Editing a minibinder against an acylphosphatase-like domain-containing protein

The target is an acylphosphatase-like domain-containing protein from unclassified Bacteroidota.

Target sequence: MQRNTQHKPITKNQAKIVLTGNFNINSSIPFEVYRQAVKYDVTGHIKFQEHGKSEIVVEAENKTVEAFVHWLIIFVKKLGIHMNLNWSDSILNYNEFRIIHLKHEQLNA

Starting binder sequence: QKFKLPVKFKSPEAQKLADRFFKELQKVAGDEKKMTALLNKYFSNVSSEEWDIIAQVYQVVMKQVAAQ

In silico complex, binder last:
């Protein structure tokens, strides 16, 4: 079902997800997310920071993104990780899913 | 079905880690429980630099497996 007031008909959808928690004791999370992203055939990335924050962007057909998000909700709930999900209509046409390591909280302006 | 690691690292220490992880990862590819156990083994005590090496090798292997 399409919502004409907020979205144009689209063949793809995008989810922007922020995970927060104690990632320092479970740094394998980006790898598990990567494996599932490949399995579900979603594109995008996970940007991992050692201080308990990761940003995930997934892009695929709507039903595929919804399936991936459903898996992710169950996965992070078991780990005590907090999840914030936002849907986006800004399709960027990522061609693969990547793990991106954001090293060091030392910000360079 | 085994692949050569197509990535080279500048440091001999980095190359040794990459080659070791590559070998172990290929042995468990396709087995979800063994994959999870391997990742947990490596990430129980890993530096930021080691994390980057492992992540790069992991993505190379997973892309190759997905292409088969």
């Amino acid at each position: 079902m399409q919502r004409n007031t907020q979205h144009k008909p689209i063949t793809k959808n995008q989810a922007k997800i922020v995970l927060t928690g104690n990632f320092n004791i479970n740094s394998s999370i980006p790898f598990e997310v990567y494996r599932q992203a490949v399995k579900y055939d979603v594109t995008g990335h996970i940007k991992f920071q050692e201080h308990g924050k990761s940003e995930i962007v997934v892009e695929a057909e709507n039903k595929t993104v919804e399936a991936f998000v459903h898996w992710l909700i169950i996965f992070v709930k078991k780990l005590g990780i907090h999840m914030n999900l936002n849907w986006s209509d800004s399709i960027l046409n990522y061609n693969e899913f990547r793990i991106i390591h954001l090293k060091h909280e030392q910000l360079n302006a | 079905q085994k692949f050569k690691l197509p990535v080279k690292f500048k440091s001999p220490e980095a190359q040794k880690l990459a080659d070791r992880f590559f070998k172990e990862l290929q042995k468990v590819a396709g087995d979800e429980k063994k994959m999870t156990a391997l990742l947990n083994k490596y990430f129980s005590n890993v530096s930021s630099e080691e994390w980057d090496i492992i992540a790069q090798v992991y993505q190379v292997v997973m892309k190759q497996v997905a292409a088969q």

All structures and binding outcomes here are computed, and none has been measured.

Trial 1 is Trp51→Gln, in helix 3 of the binder. The tryptophan lies against target Pro30, Phe31, Phe48, Ile99 and His101 and hydrogen-bonds to the backbone of target Ser27. Benchmarked against the running best, here the starting design, the variant ranks far lower for predicted binding. No reliable bound arrangement emerges. Glutamine is probably too small and polar to replace an indole ring in this largely nonpolar patch.

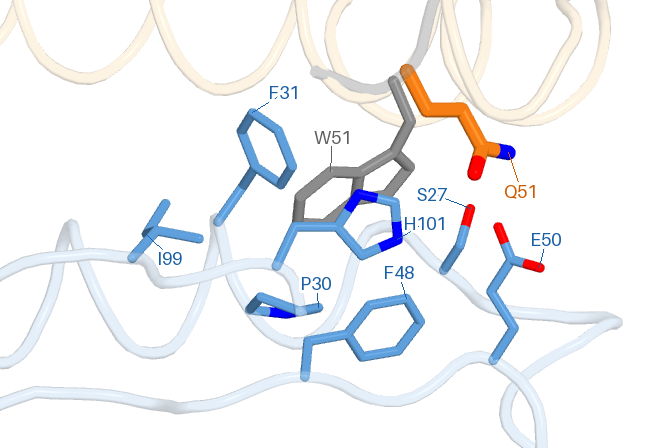
Trp51→Gln laid onto the earlier pose, with the old side chain gray, the new one orange, and target residues including Phe31, Phe48, Ile99 and His101 blue. Throughout, dashed lines are the polar contacts of just the one model drawn; the description keeps to bonds found in a majority of the models.

Trial 2 is Ala55→Asp, one turn along helix 3, where the alanine touches target Phe31. Swapping in aspartate is predicted to leave a much weaker binder. The variant cannot be placed with confidence, likely because burying a negative charge against an aromatic ring is costly.

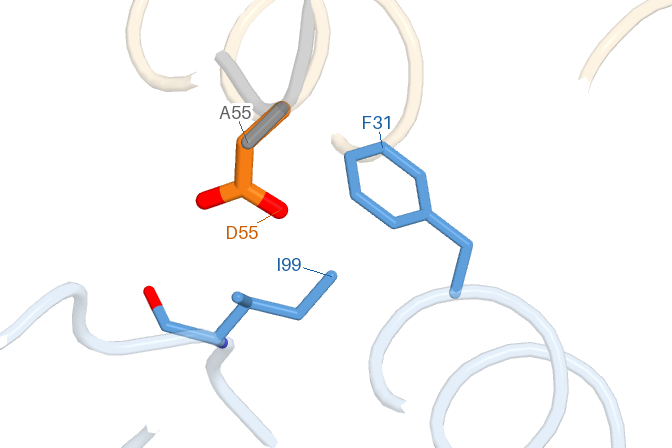
Ala55→Asp laid onto the earlier pose, beside target Phe31 and Ile99.

Trial 3 is Ser44→Lys, in helix 2, where the serine makes no consistent contact with the target. Predicted binding improves over the running best, and the edit is carried forward. The lysine has no lasting partner either, but binder Val46 now meets target Asn26. The effect may be indirect, since contacts at position 44 do not explain it.

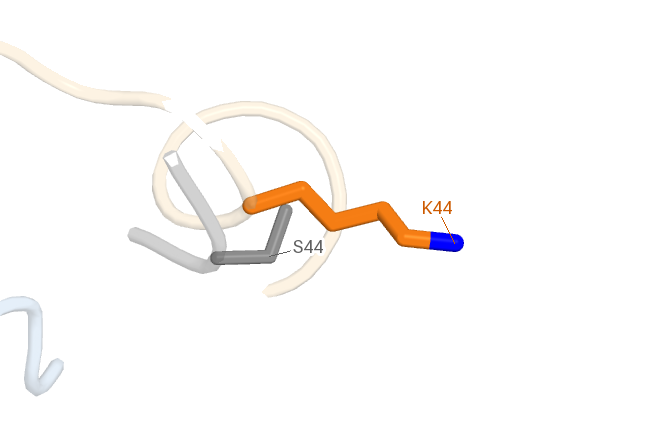
Ser44→Lys, with no target residue near enough to draw.

Trial 4 is Tyr58→Met, in helix 3. The tyrosine rests against target Phe31 and Tyr34 and hydrogen-bonds to the Phe31 backbone. With methionine, the modelled affinity falls sharply. The complex has no dependable geometry, which suggests that a flexible chain cannot stand in for a flat ring beside these two aromatic residues.

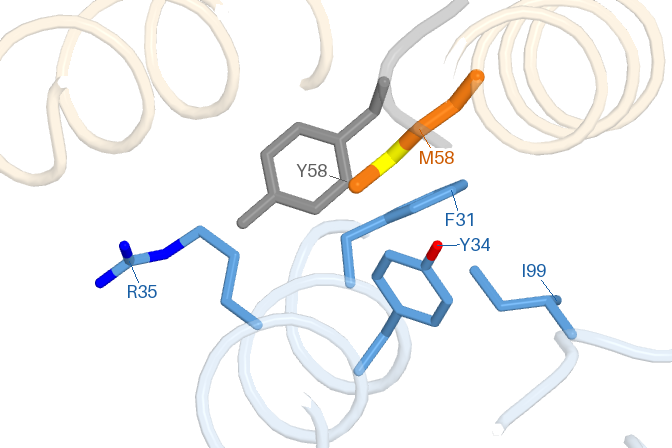
Tyr58→Met, with target Phe31, Tyr34, Arg35 and Ile99.

Trial 5 is Glu32→Tyr, in binder helix 2. The glutamate lies along target Arg35 and forms salt bridges with it and with target Lys39. Against the running best, the variant ranks far lower for predicted binding. Its position on the target is uncertain. Losing the charge that pairs with these basic residues is the likely cause, though the added bulk may also matter.

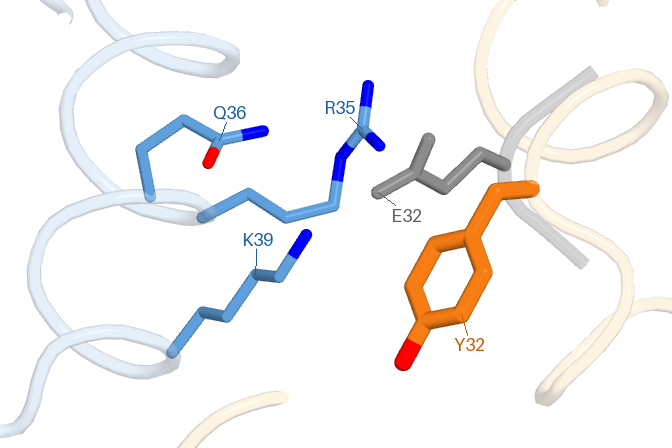
Binder Glu32→Tyr laid onto the earlier pose, near target Arg35, Gln36 and Lys39.

Trial 6 is Phe43→Trp/Met62→Asn. Phe43, in helix 2, contacts target Asn26, Ser27, Ser28 and Phe31, while Met62, in helix 3, touches target Tyr34. Swapping in the pair is expected to weaken binding greatly. No convincing complex is found. Tryptophan may crowd the target loop and asparagine may cover Tyr34 poorly, but the two effects cannot be separated.

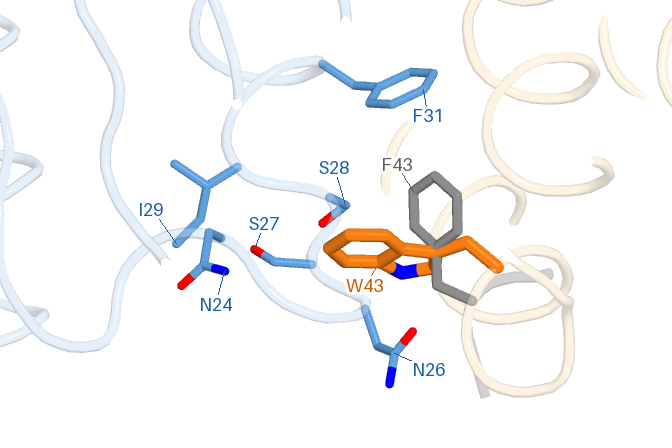
Phe43→Trp laid onto the earlier pose, with target residues including Asn26, Ser27, Ser28 and Phe31.

Trial 7 is Tyr58→Phe, which removes the hydroxyl from the residue that touches target Phe31 and Tyr34 and hydrogen-bonds to the Phe31 backbone. Computed binding deteriorates versus the running best. The new ring still meets both aromatics and also reaches target Arg35, but the hydrogen bond is gone. Binder Leu39 loses target Ser28, and binder Phe43 loses target Ser27. These losses plausibly account for the cost in this particular design.

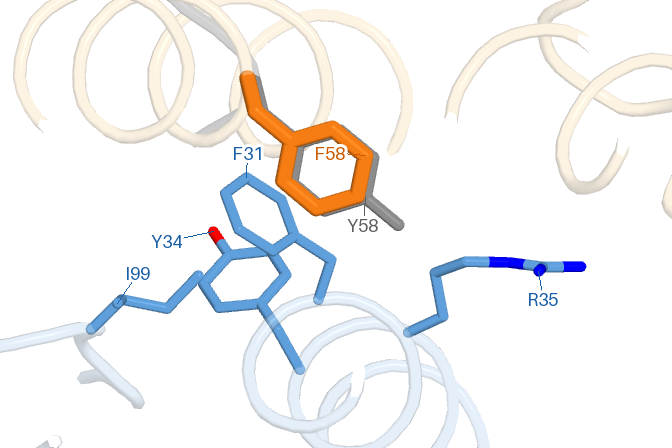
Tyr58→Phe, with target Phe31, Tyr34, Arg35 and Ile99.

Trial 8 is Phe43→Leu, replacing the ring that sits against target Phe31 and the loop from Asn26 to Ser28. With leucine, the predicted affinity rises greatly, and this variant becomes the running best. Leu43 keeps contact with Asn26, Ser28 and Phe31, and its backbone gains a hydrogen bond to Asn26, although binder Val46 no longer touches that residue. A smaller nonpolar side chain probably lets the binder backbone approach the loop while still covering Phe31.

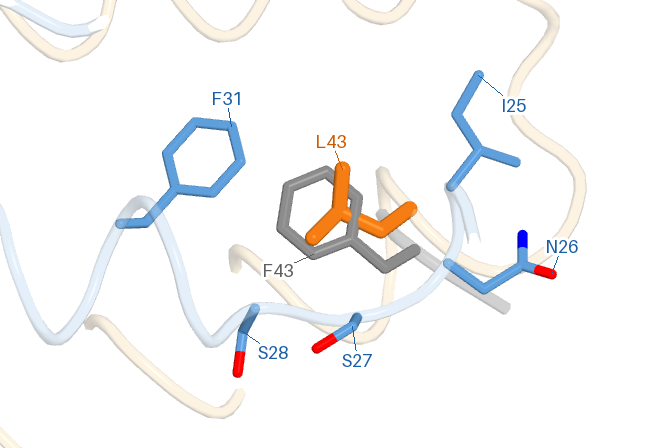
Phe43→Leu, with target Ile25, Asn26, Ser27, Ser28 and Phe31.

Trial 9 is Leu43→Val, shortening the side chain that now touches target Asn26, Ser28 and Phe31. Benchmarked against the running best, the variant ranks far lower for computed binding. The binder sits differently, with Val43 against target Arg35 and Val38. Valine branches close to the backbone and may lack the reach to hold the original site.

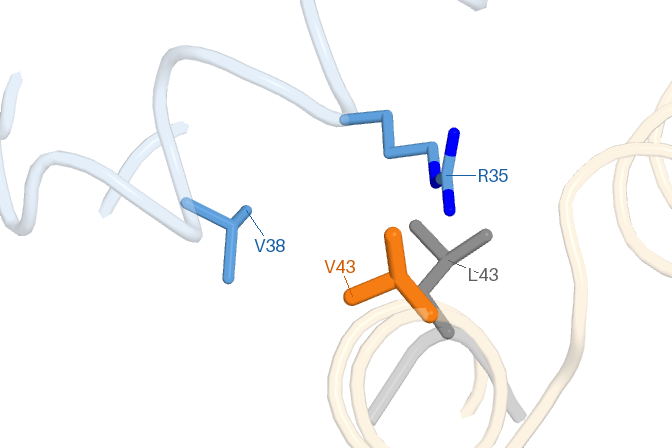
Leu43→Val, with the earlier binder laid onto the variant's pose, beside target Arg35 and Val38.

Trial 10 is Asp52→Glu/Ile54→Ser, both in helix 3. Asp52 touches and hydrogen-bonds to target His101 and forms a salt bridge with target Lys103, while Ile54 leans on target Phe31. Swapping in both is predicted to give a weaker binder. Glu52 keeps the His101 contacts but loses the salt bridge, and Ser54 still touches Phe31. Binder Trp51 gains a hydrogen bond to the target Ser27 backbone, while binder Leu43 and Val46 lose their packing against target Asn26 and Ile25, respectively. The missing charge pair, the thinner nonpolar cover on Phe31, or both could be responsible.

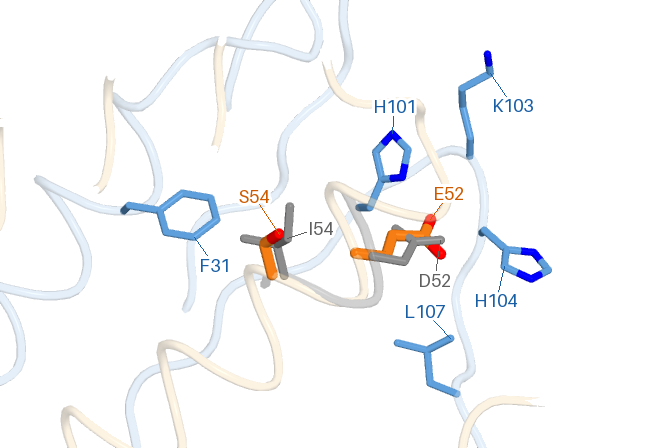
Asp52→Glu/Ile54→Ser, with target residues including Phe31, His101 and Lys103.

Trial 11 is Leu43→Asp, putting a charge where leucine meets target Asn26, Ser28 and Phe31. Modelled binding deteriorates severely versus the running best. No trustworthy placement is found. Aspartate resembles leucine in its branching, so the likely problem is stripping water from a carboxylate next to Phe31.

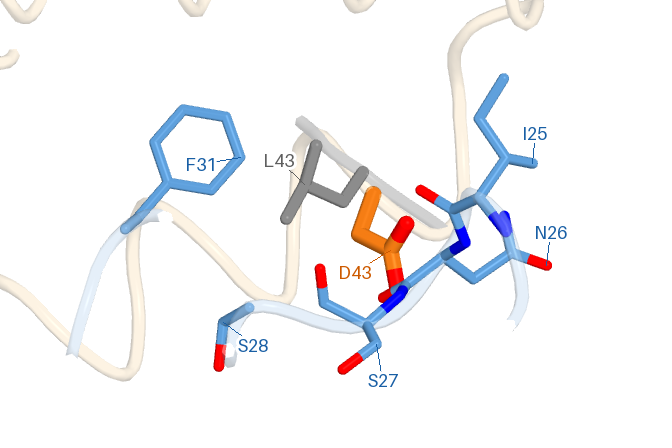
Leu43→Asp laid onto the earlier pose, with target Ile25 through Ser28 and Phe31.

Trial 12 is Ser47→Asn, in the binder loop between helices 2 and 3, where the serine only grazes target Ile25. With asparagine, the predicted affinity stays about where it was, and the edit is not kept. Asn47 makes the same glancing contact, so this side chain probably contributes little.

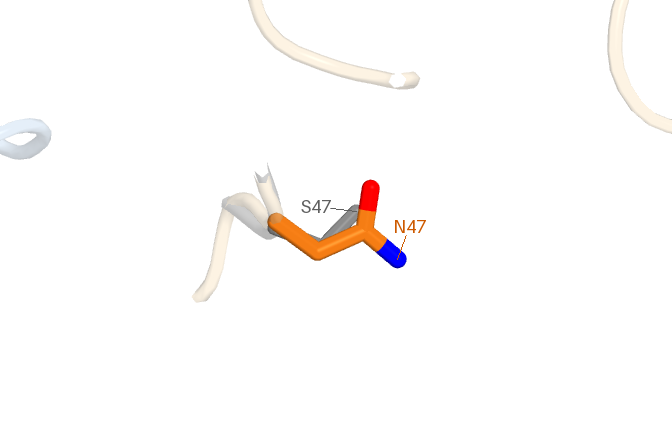
Ser47→Asn, with no target residue close enough to show.

Trial 13 is Leu39→Ile, in helix 2, where the leucine lies against target Phe31. The variant ranks about level with the running best for predicted binding, and leucine stays. Ile39 also reaches Phe31, suggesting that this edge of the ring accepts either nonpolar shape.

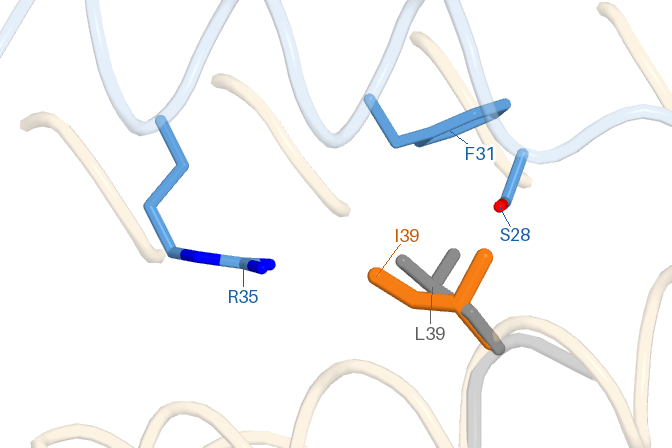
Leu39→Ile, with target Ser28, Phe31 and Arg35.

Trial 14 is Thr36→Ile/Tyr58→Phe. In the running best, Thr36 in helix 2 and Tyr58 in helix 3 both hydrogen-bond to target Arg35, and the tyrosine ring touches target Phe31 and Tyr34. Swapping in the pair is predicted to give a stronger binder, and both edits are carried forward. Ile36 rests against the target's Glu32, and Phe58 keeps both aromatic contacts. The two hydrogen bonds disappear, as does the contact between binder Trp51 and target Pro30. The new packing at position 36 may help, but neither edit can take sole credit. Tyr58→Phe alone fares worse in trial 7, yet that design has Phe43 and a different hydrogen-bond partner for the tyrosine, so the value of the hydroxyl may depend on its surroundings.

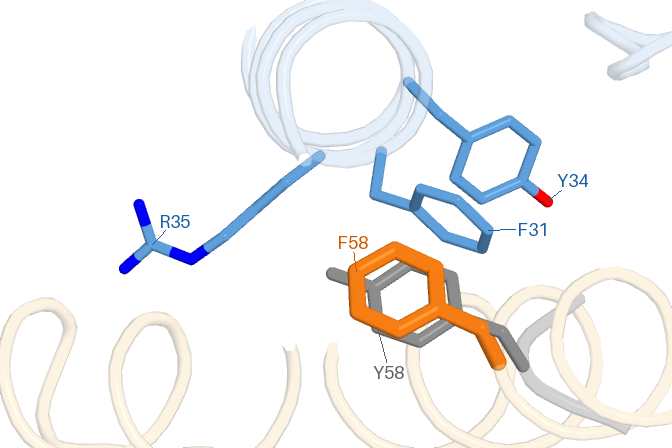
Tyr58→Phe, with target Phe31, Tyr34 and Arg35.

Trial 15 is Leu43→Asn. The leucine still contacts target Asn26, Ser28 and Phe31, with its backbone bonded to Asn26. Predicted binding drops far below that of the running best. The variant finds no well-defined position on the target. Because asparagine is neutral and near leucine in size, polarity even without charge seems unwelcome here.

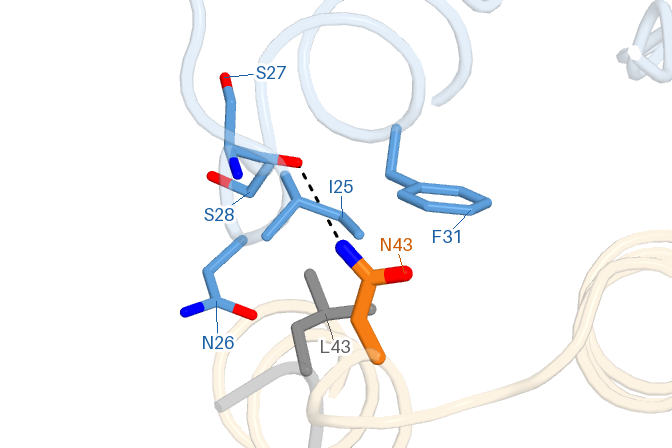
Leu43→Asn laid onto the earlier pose, with target Ile25 through Ser28 and Phe31.

Trial 16 is Ser48→Met, at the start of helix 3, where the serine lightly brushes target Ile25, His101 and Lys103. With methionine, the computed affinity is roughly unchanged, and serine is retained. Met48 settles against Ile25 and His101. However, binder Trp51 loses its contact with target Phe48 and its hydrogen bond to the Ile25 backbone, and binder Asp52 loses its hydrogen bond to His101. The gains and losses may cancel.

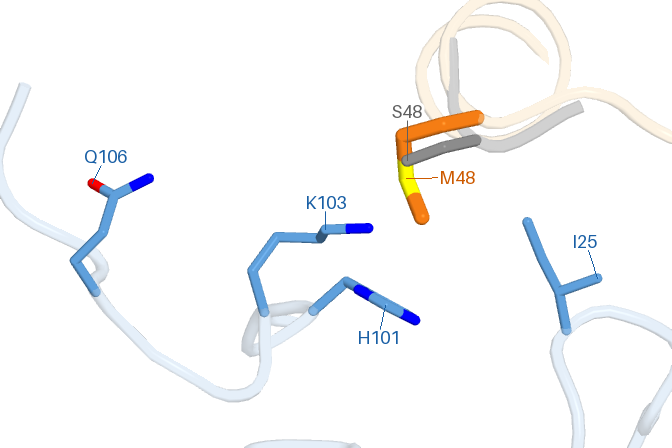
Ser48→Met, with target Ile25, His101, Lys103 and Gln106.

The overall best is the design from trial 14, carrying Thr36→Ile/Phe43→Leu/Ser44→Lys/Tyr58→Phe. It ranks far above the start for predicted binding, and its interface is modelled with confidence.

Final binder sequence: QKFKLPVKFKSPEAQKLADRFFKELQKVAGDEKKMIALLNKYLKNVSSEEWDIIAQVFQVVMKQVAAQ

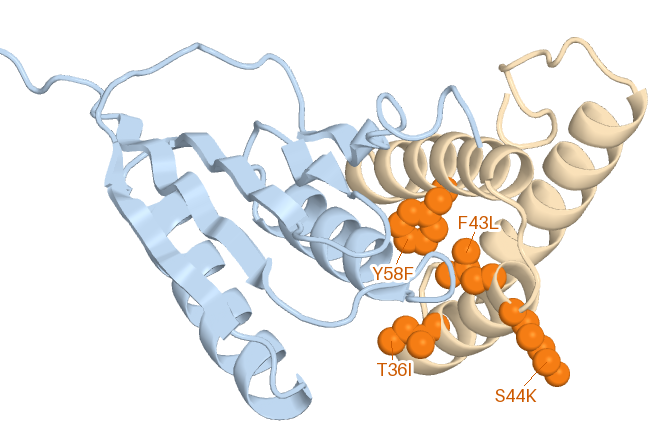
The whole final complex, with the target pale blue, the binder pale orange and the side chains that differ from the start as orange spheres.

The predictions favor a binder that surrounds target Phe31 with nonpolar side chains, here Leu39, Leu43, Trp51, Ile54, Ala55 and Phe58. They favor tryptophan at 51, which also reaches target Ile25, Phe48, Ile99 and His101, and a small uncharged residue at 55. Position 58 does best with an aromatic ring against target Phe31 and Tyr34, with phenylalanine coming out ahead only alongside binder Ile36 and Leu43. At 43, leucine is the best residue tried, combining nonpolar contact with a backbone hydrogen bond to target Asn26. Lysine is preferred to serine at 44, for reasons that are unclear.

Around this core, the predictions favor keeping binder Glu32 opposite target Arg35, and possibly binder Asp52 opposite target His101 and Lys103. The contacts of binder Gln59 with target Tyr34 and Ile99, and of binder Lys63 with target Glu96, persist but are untested. Binder positions 39, 47 and 48 tolerate the edits tried without gain. The changes to avoid, by these predictions, are polar or charged replacements at 43, 51 and 55, valine at 43, and loss of the ring at 58 or the acid at 32.